Designing a nanobody against the penicillinase repressor

The target is the penicillinase repressor of Bacillota, a DNA-binding protein that controls β-lactamase expression.

Target sequence: MKPLNLTKRERQIMNIFWNSDKPLSANDIAVQQQDLSKNTIQAVVRKLKNHDLLKVADIGYSGTVLTRLYSPNVTQEDFLAAELSDQSLLNLITNFIETNKDIDTLNNLEKMITERQGELKK

Starting binder, a 124-residue nanobody: QVQLQESGGGLVQPGSSLRLSCAASGFTFSESWMHWVRQAPGKGPEWVSSIYEDGSLINYATSVKGRFSISRDNPSKTLYLQMNSLRPEDSAVYYCAAWGDDYDTVSLRNFPYRGQGTQVTVSS

Backbone model:
């Protein structure tokens, strides 16, 4: 995935999709985000779709109207990783490990690293 | 130029089956949701079914669920509707439809792209 710089407003909208359990329409965003105009939301959703960050995941039907429902095409984790240099990503991982106080989390990370090292040596 | 051409309609008795086809051109078929819409004489249009780009997600109107099956063949740019257990209520002109990426919402009366339709008549 190529990195894409999103504005604060575009990130706000993309975060709504990442935090949703279900596909959402542009109108669903407008109801939730009263500080954004419908035109702004529609333009942002179109941009996110055209850059493959959103996909049309379903079609809603009501009366004589069909509506596109959107979901993320990439995870938030993958998107954020693509924005960072390898060094910045390593710094974030290092800080997470150094500040994490949950030994079970650290043990799980160790297991994941060991398994990945085994895959690469084969 | 977007073109959609439906075929396969006809006059049949209740309980019969028909398979509709729609030949598409002028757009990237494999990257579009496709739809079937029908319209009976003197009635407004009614959504029938929709299918995702790769065929993995399918929706049906309650009135046809379990009797109709939508499918697509992306290499041949063809959309299908298998209609089983046909009823007189299914009599209508059936349209193949799509809309472009510029629309979040479309009215069934004003689909940006649809064909001329194929007539299905179910009567004893």
């Amino acid at each position: 995935m190529k990195p894409l710089n999103l504005t604060k407003r575009e990130r706000q909208i993309m975060n709504i999709f990442w935090n949703s359990d279900k596909p959402l329409s542009a109108n669903d965003i407008a109801v939730q985000q009263q500080d954004l105009s419908k035109n702004t939301i529609q333009a942002v959703v179109r941009k996110l779709k055209n850059h493959d960050l959103l996909k049309v995941a379903d079609i809603g039907y009501s009366g004589t109207v069909l509506t596109r429902l959107y979901s993320p095409n990439v995870t938030q984790e993958d998107f954020l990783a693509a924005e960072l240099s390898d060094q910045s990503l390593l710094n974030l991982i290092t800080n997470f490990i150094e500040t994490n106080k949950d030994i079970d989390t650290l043990n799980n990370l160790e297991k994941m690293i060991t398994e990945r090292q085994g895959e690469l040596k084969k | 130029q977007v073109q959609l051409q439906e075929s396969g309609g006809g006059l049949v008795q209740p309980g019969s089956s028909l398979r509709l086809s729609c030949a598409a051109s002028g757009f990237t078929f494999s990257e579009s949701w496709m739809h079937w819409v029908r319209q009976a004489p003197g009635k407004g249009p009614e959504w029938v079914s929709s299918i995702y780009e790769d065929g993995s997600l399918i929706n049906y109107a309650t009135s046809v669920k379990g009797r109709f099956s939508i499918s697509r063949d992306n290499p041949s740019k063809t959309l299908y509707l298998q209609m089983n257990s046909l009823r007189p209520e299914d009599s209508a002109v059936y349209y193949c439809a799509a809309w472009g990426d510029d629309y979040d919402t479309v009215s069934l009366r004003n689909f940006p792209y649809r064909g001329q339709g194929t007539q299905v008549t179910v009567s004893s």

All structures and binding effects here are model predictions, and experiments might show otherwise. Numbering is sequential along each chain, not by an antibody scheme.

The binder lays CDR3 along a target strand, with D104, V106 and L108 making backbone-to-backbone hydrogen bonds to target R68, L66 and T64, respectively. Binder H35, W47, W99, V106, L108 and F111 gather around target L66, while W33 of CDR1 lies across target V56 to I59. Each mutant is built on the best design so far, called the reference, and compared with it.

1. Within the binder, S50T and G100N leave predicted affinity about the same. In CDR2, threonine 50 only grazes target I59, as serine does. In CDR3, N100 loses glycine's backbone hydrogen bond to target R68, and binder W33 loses its bond to target V56. The contacts do not explain why these losses cost so little. The starting design remains the reference.

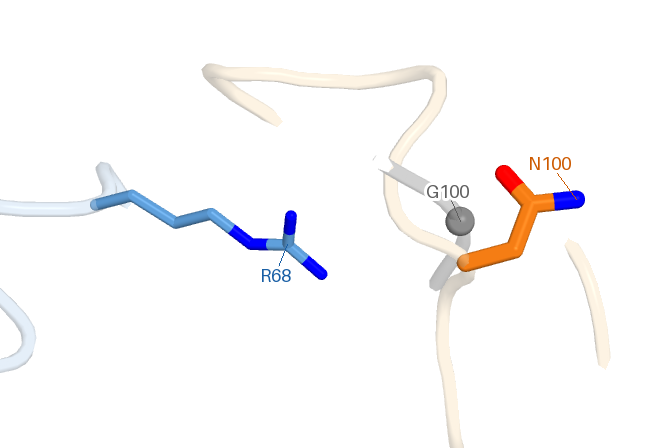
G100N beside target R68, with the old residue gray, the new one orange and the target blue. The close-ups each come from a single predicted structure, whose polar contacts are dashed; only those that persist from model to model count as bonds in the text.

2. Carrying S50F and L108Y, the binder is impaired in predicted binding, and neither mutation is kept. In the reference, L108 nestles against target Y61, T64 and L66. The mutant cannot be placed reliably, so its contacts are unknown, though either new ring might crowd the interface.

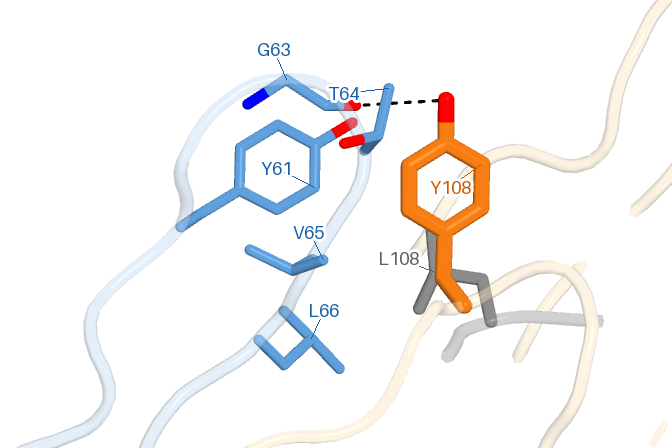
L108Y with target Y61, T64 and L66.

3. Note that D101S is expected to strengthen the complex. This CDR3 position gives up a salt bridge to target R68, and serine only brushes target R46 and R68. Binder W33, Y52 and N59 gain packing against target R68, V56 and I59, respectively, although W33 and H35 lose other contacts. A small neutral residue may let the surrounding loops settle better. This mutant becomes the reference.

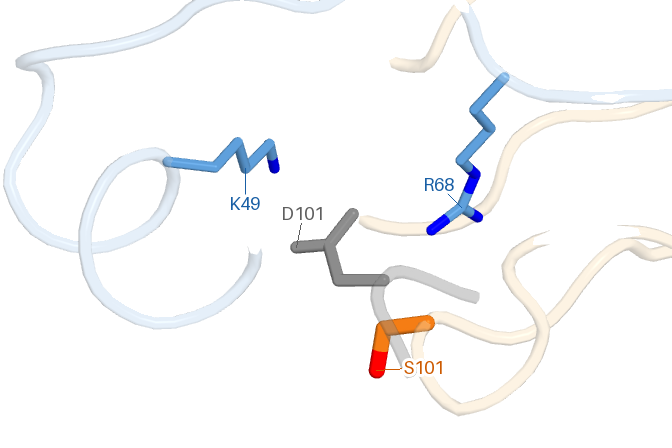
D101S with target K49 and R68.

4. The takeaway for N59K, W99D and S101D is that predicted binding deteriorates. Binder K59 turns a hydrogen bond with target D58 into a salt bridge, and D99 forms another with target R68. However, the tryptophan's packing against target I59, L66, T67 and R68 disappears, and the helpful serine is reverted. Charge pairing apparently cannot repay these losses, and the reference stands.

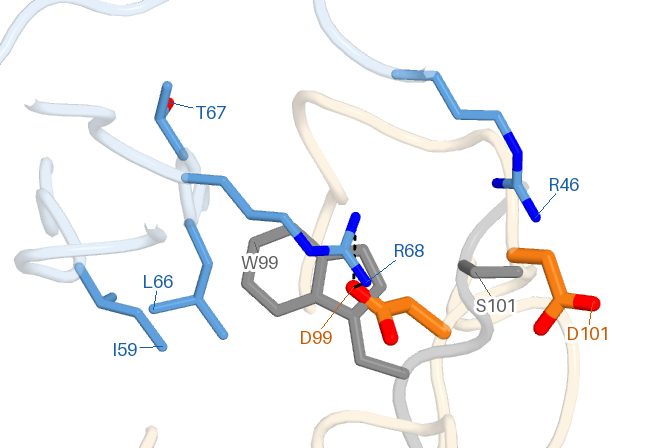
W99D and S101D with target R46, I59, L66, T67 and R68.

5. W99I, S101W and L108Y are expected to weaken binding greatly and are discarded. No dependable arrangement of the complex emerges. Two side chains that cover target L66 change shape while a bulky ring replaces a small serine, so the cause cannot be singled out.

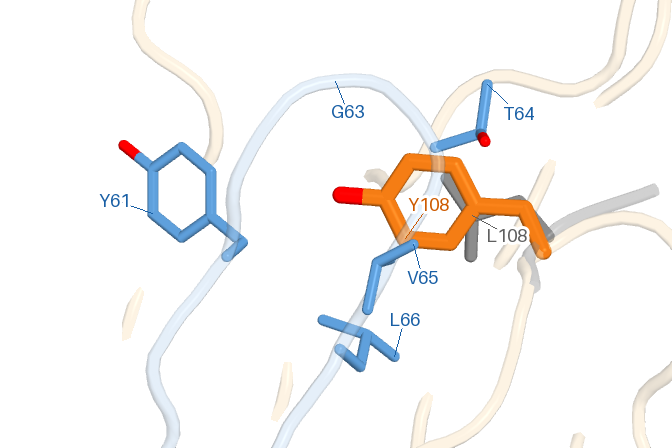
L108Y near target Y61 and G63 to L66.

6. Together, Y52F, E53A and S101T decrease the binder's predicted affinity. In CDR2, F52 keeps tyrosine's contact with target V56 and adds target A57, while position 53 has no lasting contact either way. T101 only skims target R68. Binder N59 and W99 lose packing against target I59 and T67, respectively, which may contribute. The reference is retained.

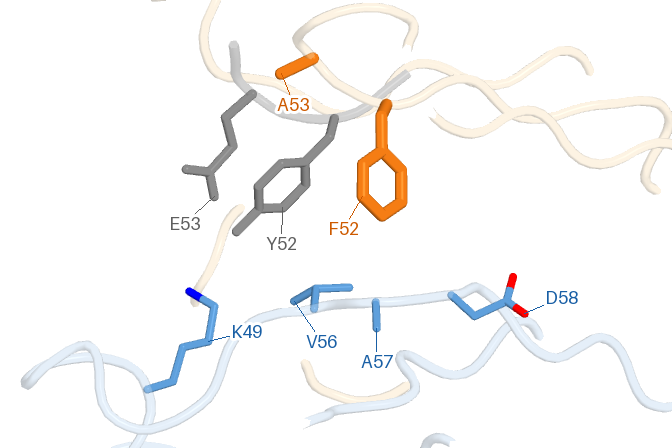
Y52F and E53A with target K49, V56, A57 and D58.

7. Carrying S30G, Y103T and P112D, the binder is improved in predicted binding. Positions 30 (CDR1) and 112 (CDR3) have no persistent target contact before or after. T103 makes a backbone hydrogen bond to target R68, which the reference's tyrosine scarcely reaches. Binder S101 gains such a bond as W99 and G100 lose theirs, and D102 now leans on target R46. This suggests a favorable adjustment of CDR3, without showing which mutation causes it. All three are carried forward.

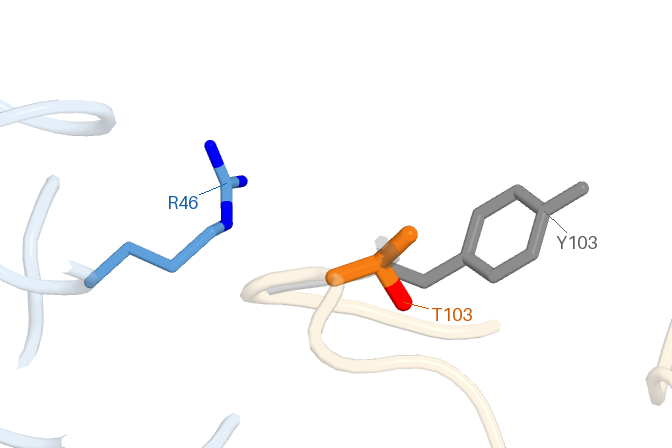
Y103T with target R46.

8. Note that D102Q is expected to leave the complex about as stable. Aspartate's salt bridge to target R46 becomes a hydrogen bond from glutamine, and packing there persists. A neutral polar partner therefore seems sufficient for this arginine. The reference keeps D102.

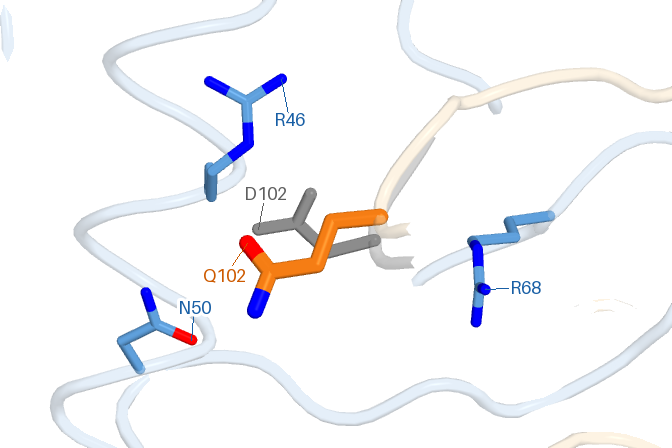
D102Q with target R46, N50 and R68.

9. For W99Q and D104V, the takeaway is that predicted binding deteriorates sharply. In the reference, W99 covers target L66, T67 and R68, while D104 hydrogen-bonds to target Q42 and Y70. The mutant's placement is uncertain, but glutamine offers less nonpolar surface and valine's side chain cannot hydrogen-bond, so either could matter. Neither is kept.

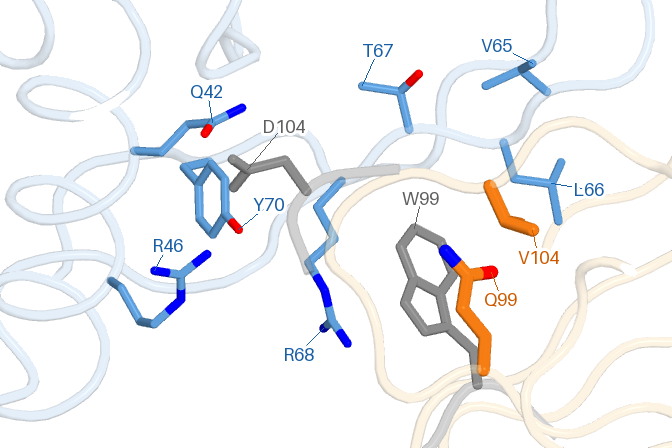
D104V and W99Q laid onto the reference's pose, with target Q42, L66, R68 and Y70.

10. S107N is expected to leave binding much as it is. Serine lightly touches target T64 and V65, whereas asparagine rests against T64 and hydrogen-bonds to it. The new bond may merely replace one with water. The reference keeps S107.

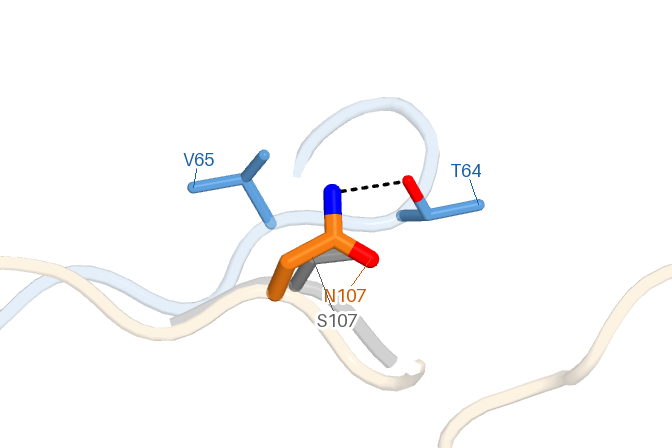
S107N with target T64 and V65.

11. Within the binder, W33V and W99D greatly decrease predicted affinity, leaving no trustworthy bound structure. In the reference, W33 covers target V56 and I59, W99 covers target L66 and T67, and both touch target R68. The smaller replacements probably cannot span this surface, so both tryptophans stay.

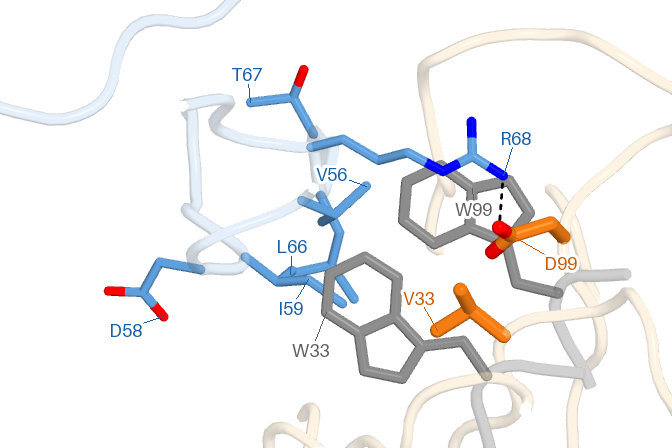
W33V and W99D with target V56, I59, L66 and R68.

12. Carrying Y52R and L108D, the binder is severely impaired in predicted binding and is set aside. Its contacts cannot be assigned, but both mutations put charge where the reference meets nonpolar surface: target V56 for Y52, and target Y61 and L66 for L108. Stripping water from those charges is likely costly.

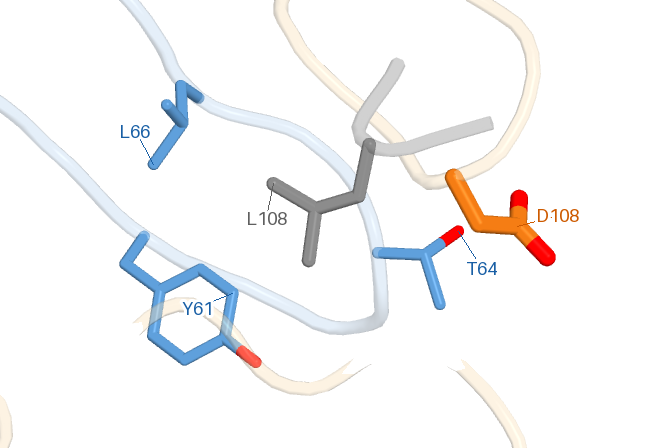
L108D laid onto the reference's pose, with target Y61, T64 and L66.

13. Note that Y52R with L108N is expected to weaken the complex greatly, again with no reliable placement. Neutral asparagine brings no rescue, so negative charge at binder position 108 cannot be the whole explanation. Losing leucine, adding arginine or both may be responsible. The reference is unchanged.

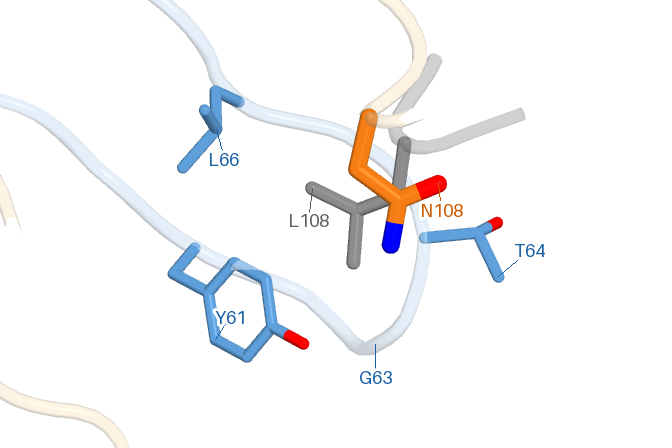
L108N with target Y61, G63, T64 and L66.

14. The takeaway for Y52F, T103D and V106I is that predicted binding deteriorates. The three positions keep their respective contacts with target V56, R68 and L66, and binder D102 even gains a backbone hydrogen bond to R68. The contacts leave the decline unexplained, and the mutations are dropped.

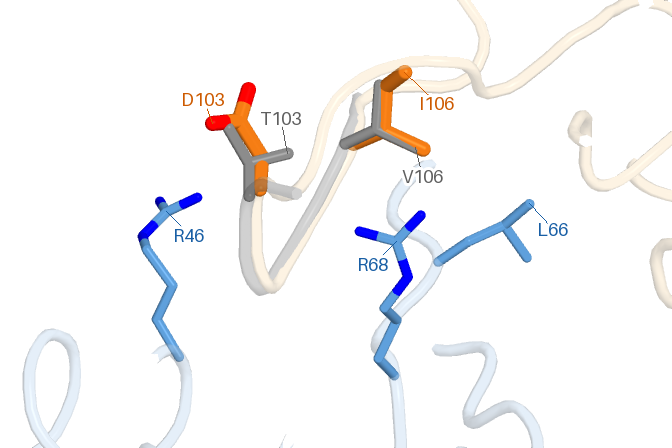
V106I and T103D with target R46, L66 and R68.

15. D104T and R109Y are expected to improve binding. T104 preserves the backbone pairing with target R68 and the contact with target A26, while trading hydrogen bonds to target Q42 and Y70 for packing. Y109 lies against target T64, whereas arginine has no stable contact, and binder D102 gains a hydrogen bond to target N50. Added packing plausibly helps, though neither mutation is tested alone. Both enter the reference.

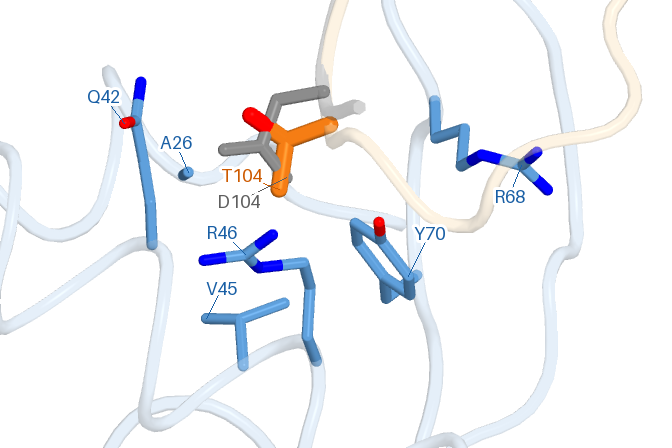
D104T with target A26, Q42, R68 and Y70.

The best design carries S30G, D101S, Y103T, D104T, R109Y and P112D. It has a confidently modelled interface and is predicted to bind far better than the start.

Final sequence: QVQLQESGGGLVQPGSSLRLSCAASGFTFGESWMHWVRQAPGKGPEWVSSIYEDGSLINYATSVKGRFSISRDNPSKTLYLQMNSLRPEDSAVYYCAAWGSDTTTVSLYNFDYRGQGTQVTVSS

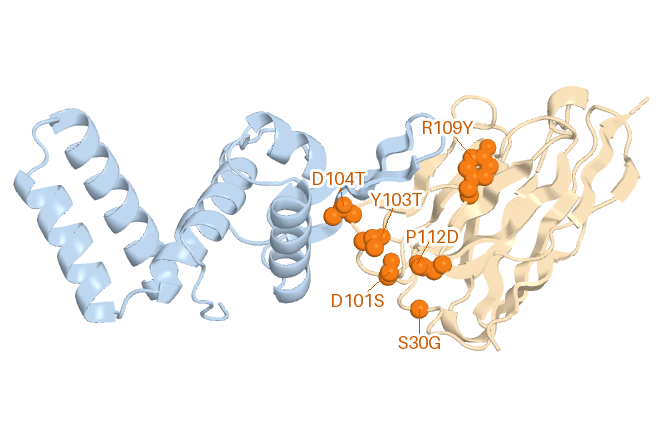
The final complex, with the target pale blue, the binder pale orange and side chains that differ from the start as orange spheres.

For this target, the predictions favor a CDR3 whose backbone at positions 104, 106 and 108 pairs with target R68, L66 and T64. Around it they favor broad aromatic side chains at binder positions 33 and 99, tyrosine at 52 and leucine at 108, with binder W47, V106 and F111 helping to enclose target L66. Every mutant altering W33, Y52, W99 or L108 fares worse, although none changes just one residue.

Near target R68, the clearest preference is for serine over aspartate at binder position 101. Threonines at 103 and 104 and tyrosine at 109 are favored within their combinations, while 102 accepts aspartate or glutamine. The predictions argue against replacing the nonpolar contacts with charged or polar groups, and against assuming that an extra salt bridge or hydrogen bond means tighter binding.